# Substitutions in a nanobody modelled against procollagen C-endopeptidase enhancer 2

The binder covered a surface of strands and loops on procollagen C-endopeptidase enhancer 2 from ray-finned fish (Actinopteri). There, phenylalanines and isoleucines lay among arginines and an aspartate. All structures and outcomes came from a prediction model, and none was measured in an assay.

Target sequence: MMFSVSLCLRPVFLCGGEHVAESGFIASEGFPSHYKPNSKCTWYITVPEGNVVMLSFRIFDLEADPQCRYDFLEVYNGHAHTSQRLGRFCGTFRPGALISTSNKMMVEMVSDSETTGRGFIVAFSAGKPHVDGTARKP

Starting nanobody (VHH): EVKLVESGGGLVQPGGSLRLSCAASGSTDIFLGMGWYRQTPGKQRDLVADILSDGDPKYGDSVKGRFTISRDNTKNTVYLQMNSLKPEDTAVYYCYGISKDFDDYWGQGTQVTVSS

In silico complex, binder last:
């Protein structure tokens, strides 16, 4: 049976998970609905070997705090909490582009029991790693 | 091709008002969200306001109570009413939209200058 129906359904975003693809989206649970309080969600991104993970935020709206103590999103340069932390973000300023050094990246969102925002949605994609130049021709 | 077309920018004295408009063309689908960012030289684009297709607006802290965002889904158009303008509101204002497939779209920007 061939479907020709126009699909208007939005993806359902869950709390965390594994994302193995050349590109895709990660979003707070239930996006665009407000994120839940007292929540901790972890997303593991893997792109094809030989590439790096590039993040580009579309929407970012977590409760603001000068030190991002309550609601925050953390991004790690790998799949472990021992990996280099690329940043910790909250508020309404979209984080700039984030790039891993390998084909793996981890995103973690933590919320408390207080006021919540709209959450986030971010595009991830495989990018080419930066390499040193080769020796110059004579 | 989807395009965002802004209008309504300009020069205004402190305390004045402006109304920005942004229409999406080339799409029959209602955008998931539309809104406005602004940028001053040397700074990142800051959220001014956005509004989802269900009509739930969000405002940046510096504009709450002074700016009002609204949306006409039948025209795929977003409006920003800016009242009680201050010199610090001077910036390039960018319309943005996010499709139901989460692709983002940006307008070319319109200058707003608040100066005596």
């Amino acid at each position: 049976m061939m479907f020709s129906v126009s699909l208007c359904l939005r993806p359902v975003f869950l709390c965390g998970g594994e994302h193995v693809a050349e590109s895709g989206f990660i979003a707070s649970e239930g996006f665009p609905s407000h994120y839940k309080p007292n929540s901790k969600c972890t997303w593991y991104i893997t792109v094809p070997e030989g590439n790096v993970v590039m993040l580009s935020f579309r929407i970012f709206d977590l409760e603001a705090d000068p030190q991002c103590r309550y609601d925050f999103l953390e991004v790690y340069n790998g799949h472990a909490h021992t990996s280099q932390r690329l940043g910790r973000f909250c508020g309404t300023f979209r984080p700039g582009a984030l790039i891993s050094t390998s084909n793996k990246m981890m995103v973690e969102m933590v919320s408390d029991s207080e006021t919540t925002g709209r959450g986030f949605i971010v595009a991830f994609s495989a990018g080419k790693p930066h390499v040193d130049g080769t020796a110059r021709k004579p | 091709e989807v395009k965002l077309v802004e209008s309504g920018g300009g020069l205004v004295q402190p305390g004045g008002s402006l109304r920005l408009s942004c229409a999406a063309s080339g799409s029959t689908d209602i955008f998931l969200g539309m809104g406005w960012y602004r940028q001053t030289p040397g700074k990142q684009r800051d959220l001014v306001a956005d509004i989802l297709s269900d009509g739930d607006p969000k405002y940046g802290d510096s504009v709450k109570g002074r700016f009002t965002i609204s949306r006409d889904n039948t025209k795929n158009t977003v409006y920003l009413q800016m009242n009680s303008l201050k010199p610090e509101d001077t910036a390039v204002y960018y319309c943005y939209g996010i499709s139901k497939d989460f692709d983002d779209y940006w307008g070319q920007g319109t200058q707003v200058t608040v100066s005596s």

Residues were numbered sequentially along each chain, not by an antibody scheme. Each mutant was made from, and compared with, the best design so far.

## Leu32Ile

Binder Leu32, in CDR1, only grazed target Phe31 and Pro32. With isoleucine there, the mutant ranked about level with the start and was not kept. Ile32 brushed target Arg10 and Phe31, and binder Tyr37 gained a hydrogen bond to target Arg94. So peripheral a position probably distinguished little between the isomers.

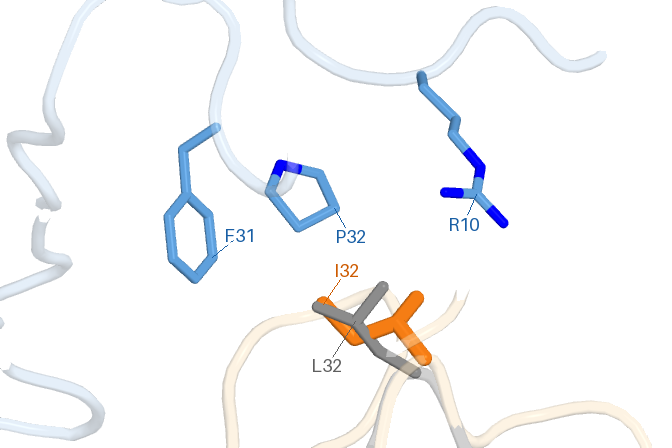
Leu32Ile near target Arg10, Phe31 and Pro32, with the old side chain gray, the new one orange and target residues blue. Only one of the repeated predictions is pictured each time, with dashes for its possible hydrogen bonds; a bond that most other predictions lack is treated as absent in the text.

## Asp104Tyr

In CDR3, Asp104 lay against target Arg58 and formed a salt bridge with it. The calculation disfavored tyrosine. The binder adopted a different pose, with Tyr104 against target Ile59 and hydrogen-bonded to Arg118. These contacts apparently did not replace the lost charge pair.

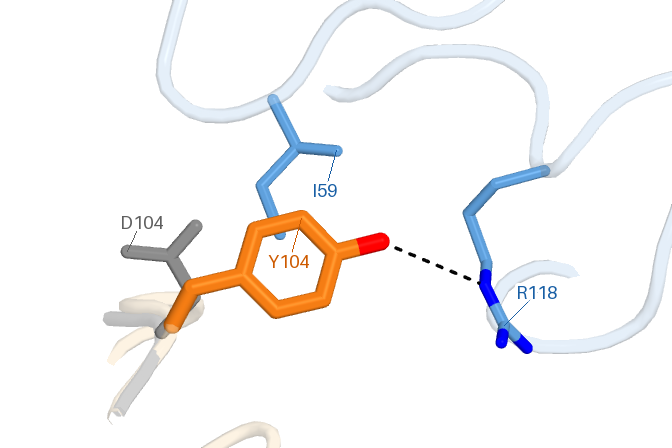
Asp104Tyr with target Ile59 and Arg118, the old binder overlaid on the new pose.

## Lys58Glu

The binder's CDR2 residue Lys58 contacted target Arg118 and made a salt bridge to Asp61. Reversing its charge ranked far worse. No reliable pose emerged, plausibly because attraction to Asp61 had become repulsion.

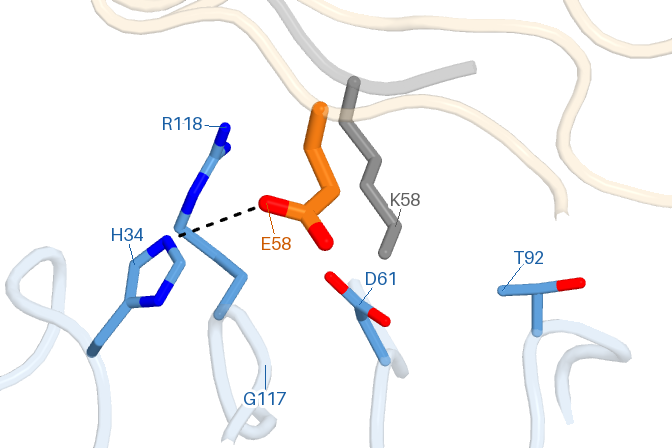
Lys58Glu with target His34, Asp61, Thr92, Gly117 and Arg118.

## Tyr96Trp

Tyr96 of CDR3 made only slight contact with target Ile59. Tryptophan left the ranking essentially unchanged and was not retained. The larger ring did rest on Ile59, but the added contact brought no evident benefit.

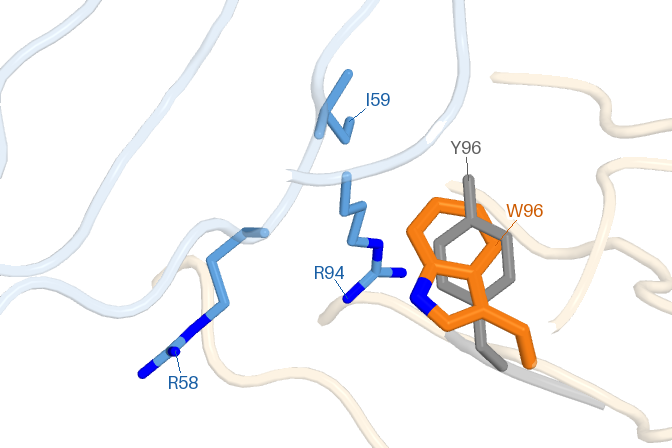
Tyr96Trp with target Arg58, Ile59 and Arg94.

## Leu32Ile + Leu52Ile

Binder Leu32 skimmed target Phe31 and Pro32, while Leu52, in CDR2, lay against target Arg118. The double mutant scored above the start and became the best design so far. Ile32 made no consistent contact, Ile52 met target Pro32 and Ile59, and binder Asp104 gained a salt bridge to target Arg94. Since Leu32Ile alone had been neutral, new nonpolar contact at position 52 was the likelier cause, although Leu52Ile was not tested separately.

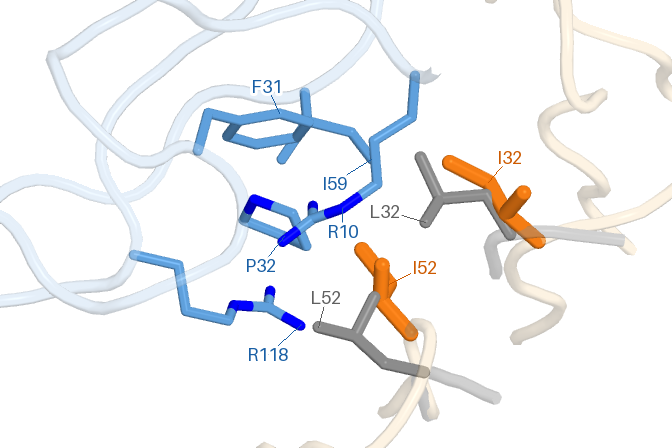
Leu32Ile + Leu52Ile with target Arg10, Phe31, Pro32, Ile59 and Arg118.

## Phe102Ser

Phe102, in CDR3, sat against target Pro11, Phe13, Phe25 and Ile121, with a backbone hydrogen bond to target Arg58. Serine was strongly disfavored. The model found no dependable pose, suggesting that the ring anchored the binder on a hydrophobic patch that a small polar side chain could not cover.

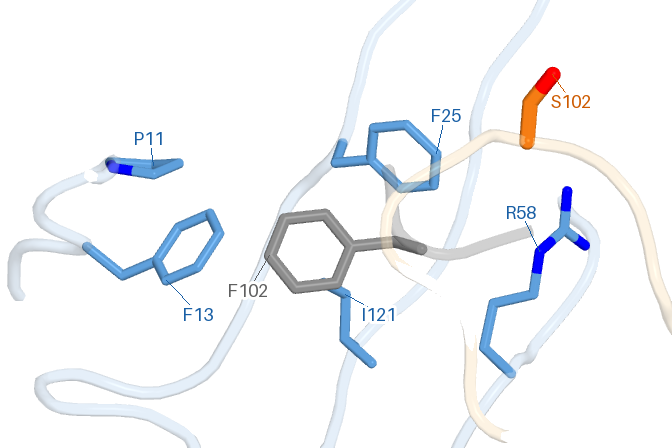
Phe102Ser overlaid on the earlier design's pose, with target Pro11, Phe13, Phe25, Arg58 and Ile121.

## Lys58Glu with Ile32 and Ile52 present

In this background, binder Lys58 still paired with target Asp61 and touched Arg118. The glutamate mutant ranked lower. Glu58 contacted Arg118 and hydrogen-bonded to target His34, but lay close to Asp61, where like charges probably outweighed the new bond.

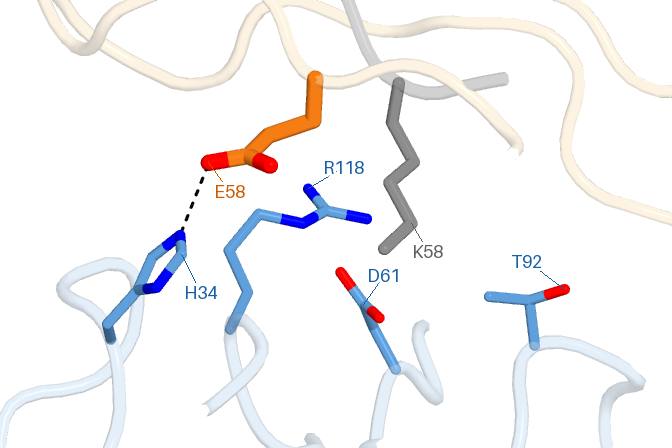
Lys58Glu with target His34, Asp61, Thr92 and Arg118.

## Ile98Val

The CDR3 residue Ile98 rested on target Ile59. Valine scored below it. Val98 kept the same partner, so the contacts did not explain the drop, though a side chain one carbon smaller may have filled the space less well.

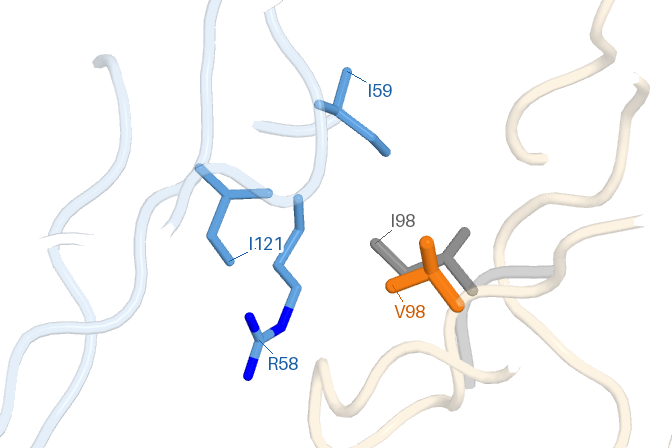
Ile98Val with target Arg58, Ile59 and Ile121.

## Asp104Ser

Binder Asp104 now lay against target Arg58 while pairing with Arg94. Replacing it with serine ranked much worse. Ser104 scarcely reached Arg58, and the contacts of binder Lys58 with target Arg118 and binder Phe102 with target Pro11 disappeared. As with tyrosine, the likely cost was losing a negative charge near target arginines.

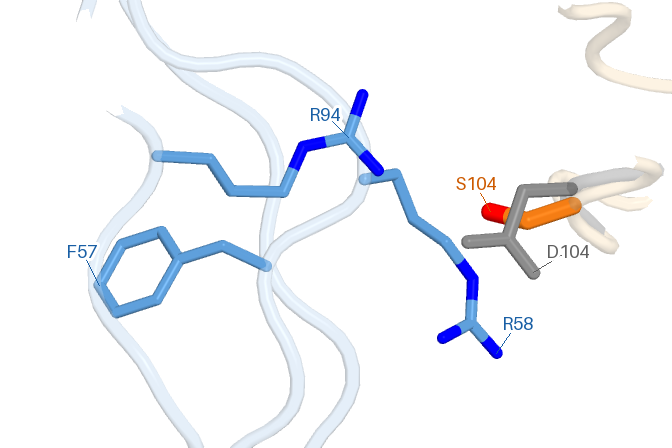
Asp104Ser with target Phe57, Arg58 and Arg94.

## Ile52Thr + Ile98Tyr

Binder Ile52 and Ile98 both touched target Ile59, and Ile52 also met Pro32. Together, the substitutions scored far below the best design so far. No convincing pose was obtained. Added polarity at 52 or added bulk at 98 could have disturbed the packing, but their effects could not be separated.

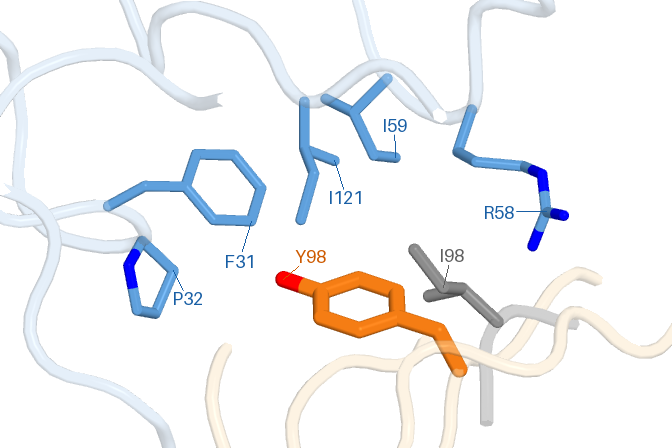
Ile98Tyr in the double mutant, with target Phe31, Pro32, Arg58, Ile59 and Ile121.

## Ile98Leu

Binder Ile98 had target Ile59 as its packing partner. Leucine was favored by the calculation and carried forward. Leu98 contacted target Arg58 as well as Ile59. Branching farther from the backbone probably gave it a better reach, consistent with the poorer result for the shorter valine.

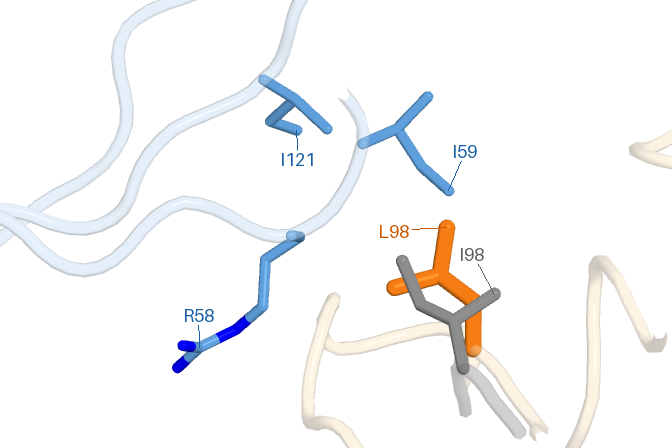
Ile98Leu with target Arg58, Ile59 and Ile121.

## Phe102Pro

The ring of binder Phe102 covered target Pro11, Phe13, Phe25 and Ile121. Proline ranked far lower. The pose shifted and that packing vanished, as did the packing of binder Lys58 on target Asp61 and binder Tyr96 on target Ile59. Pro102 kept the backbone hydrogen bond to target Arg58, and binder Asp103 added another, so such bonds seemed unable to compensate for the ring.

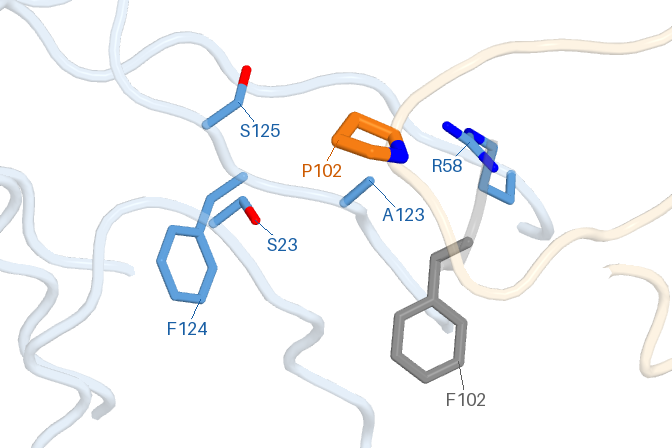
Phe102Pro with target Ser23, Arg58, Ala123, Phe124 and Ser125, the old binder overlaid on the new pose.

## Gly33Tyr

Gly33, in CDR1, had no persistent contact with the target. The tyrosine mutant ranked far higher and became the best design so far. In a shifted pose, Tyr33 lay on target Ile59, binder Leu47 met target Thr92, and binder Asp50 met target Arg118, although it also approached the like-charged Asp61. The ring probably filled space that glycine had left empty.

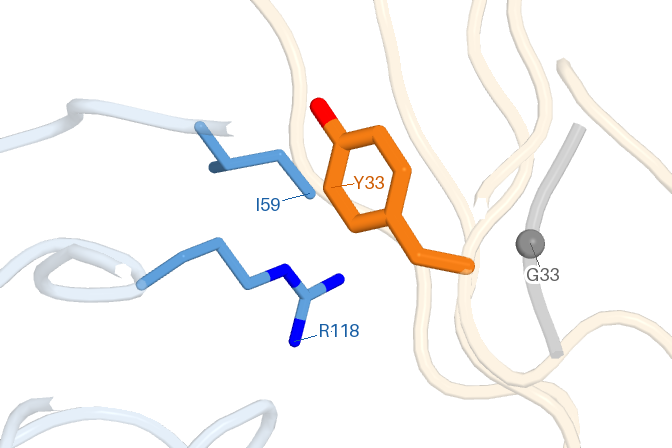
Gly33Tyr with target Ile59 and Arg118.

## Tyr33Phe + Phe102Trp

Binder Tyr33 rested on target Ile59, and Phe102 on target Phe13, Phe25 and Ile121. The calculation heavily disfavored this pair of substitutions. Phe33 added contact with target Arg118, and Trp102 with target Pro11 and Phe31. However, binder Asp50 and Ile52 lost their packing on Arg118, as did binder Leu98 on Ile59. The missing hydroxyl or the larger ring may have unsettled the fit, but neither was tested alone.

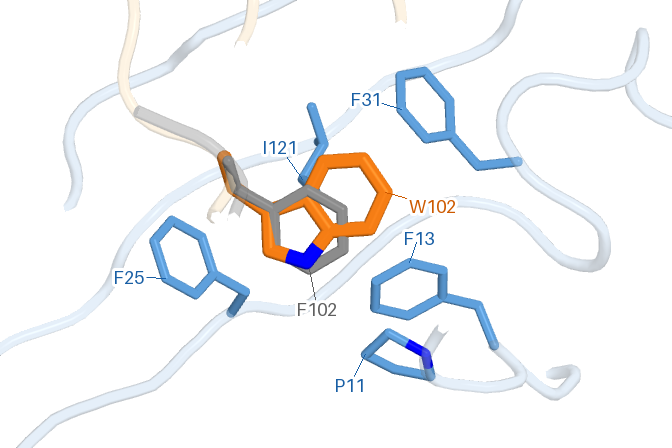
Phe102Trp in the double mutant, with target Pro11, Phe13, Phe25, Phe31 and Ile121.

## Phe102Tyr

Binder Phe102 contacted target Phe13, Phe25 and Ile121, and its backbone bonded to target Arg58. Tyrosine scored about the same and was not adopted. All these contacts persisted, suggesting that the ring mattered and the hydroxyl was merely tolerated.

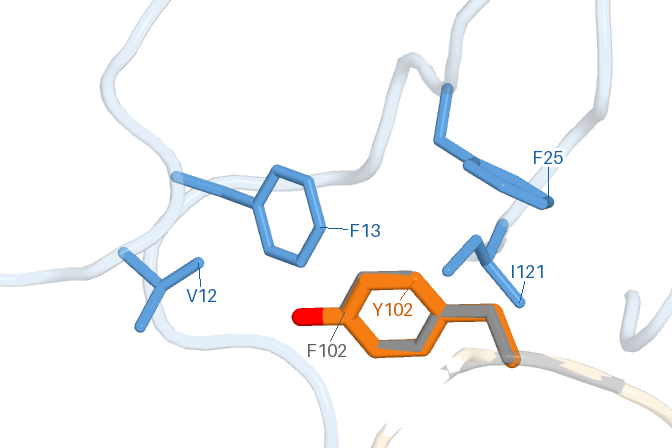
Phe102Tyr with target Val12, Phe13, Phe25 and Ile121.

## The final design and the target's preferences

The best design overall carried Leu32Ile + Gly33Tyr + Leu52Ile + Ile98Leu. It ranked far above the start, and its interface was predicted with confidence.

Final sequence: EVKLVESGGGLVQPGGSLRLSCAASGSTDIFIYMGWYRQTPGKQRDLVADIISDGDPKYGDSVKGRFTISRDNTKNTVYLQMNSLKPEDTAVYYCYGLSKDFDDYWGQGTQVTVSS

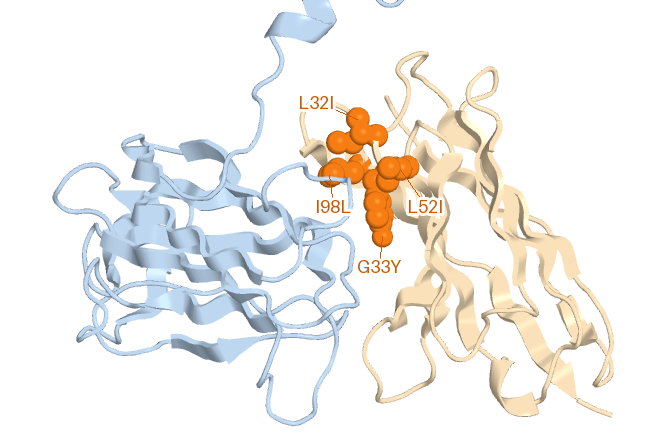
The final complex, with the target pale blue, the binder pale orange and side chains differing from the start as orange spheres.

The predictions favored two areas of hydrophobic contact. Phenylalanine or tyrosine at binder position 102 covered target Phe13, Phe25 and Ile121, while binder Tyr33 and Leu98 closed around target Ile59. Isoleucine at binder position 52, against target Pro32 and Arg118, probably helped. The substitutions tried alone at binder positions 32 and 96 made little difference.

They also favored complementary charges: lysine at binder position 58 facing target Asp61, and aspartate at 104 near target Arg58 and Arg94. Binder Asp50 and Asp56 paired with target Arg118, and framework residues lay along target Thr92, Phe93 and Arg94, but these positions were not varied.

By the same calculations, a binder was best kept free of glutamate at 58, neutral replacements at 104, valine at 98, and serine or proline at 102. Ile52Thr + Ile98Tyr and Tyr33Phe + Phe102Trp were also to be avoided, at least as pairs.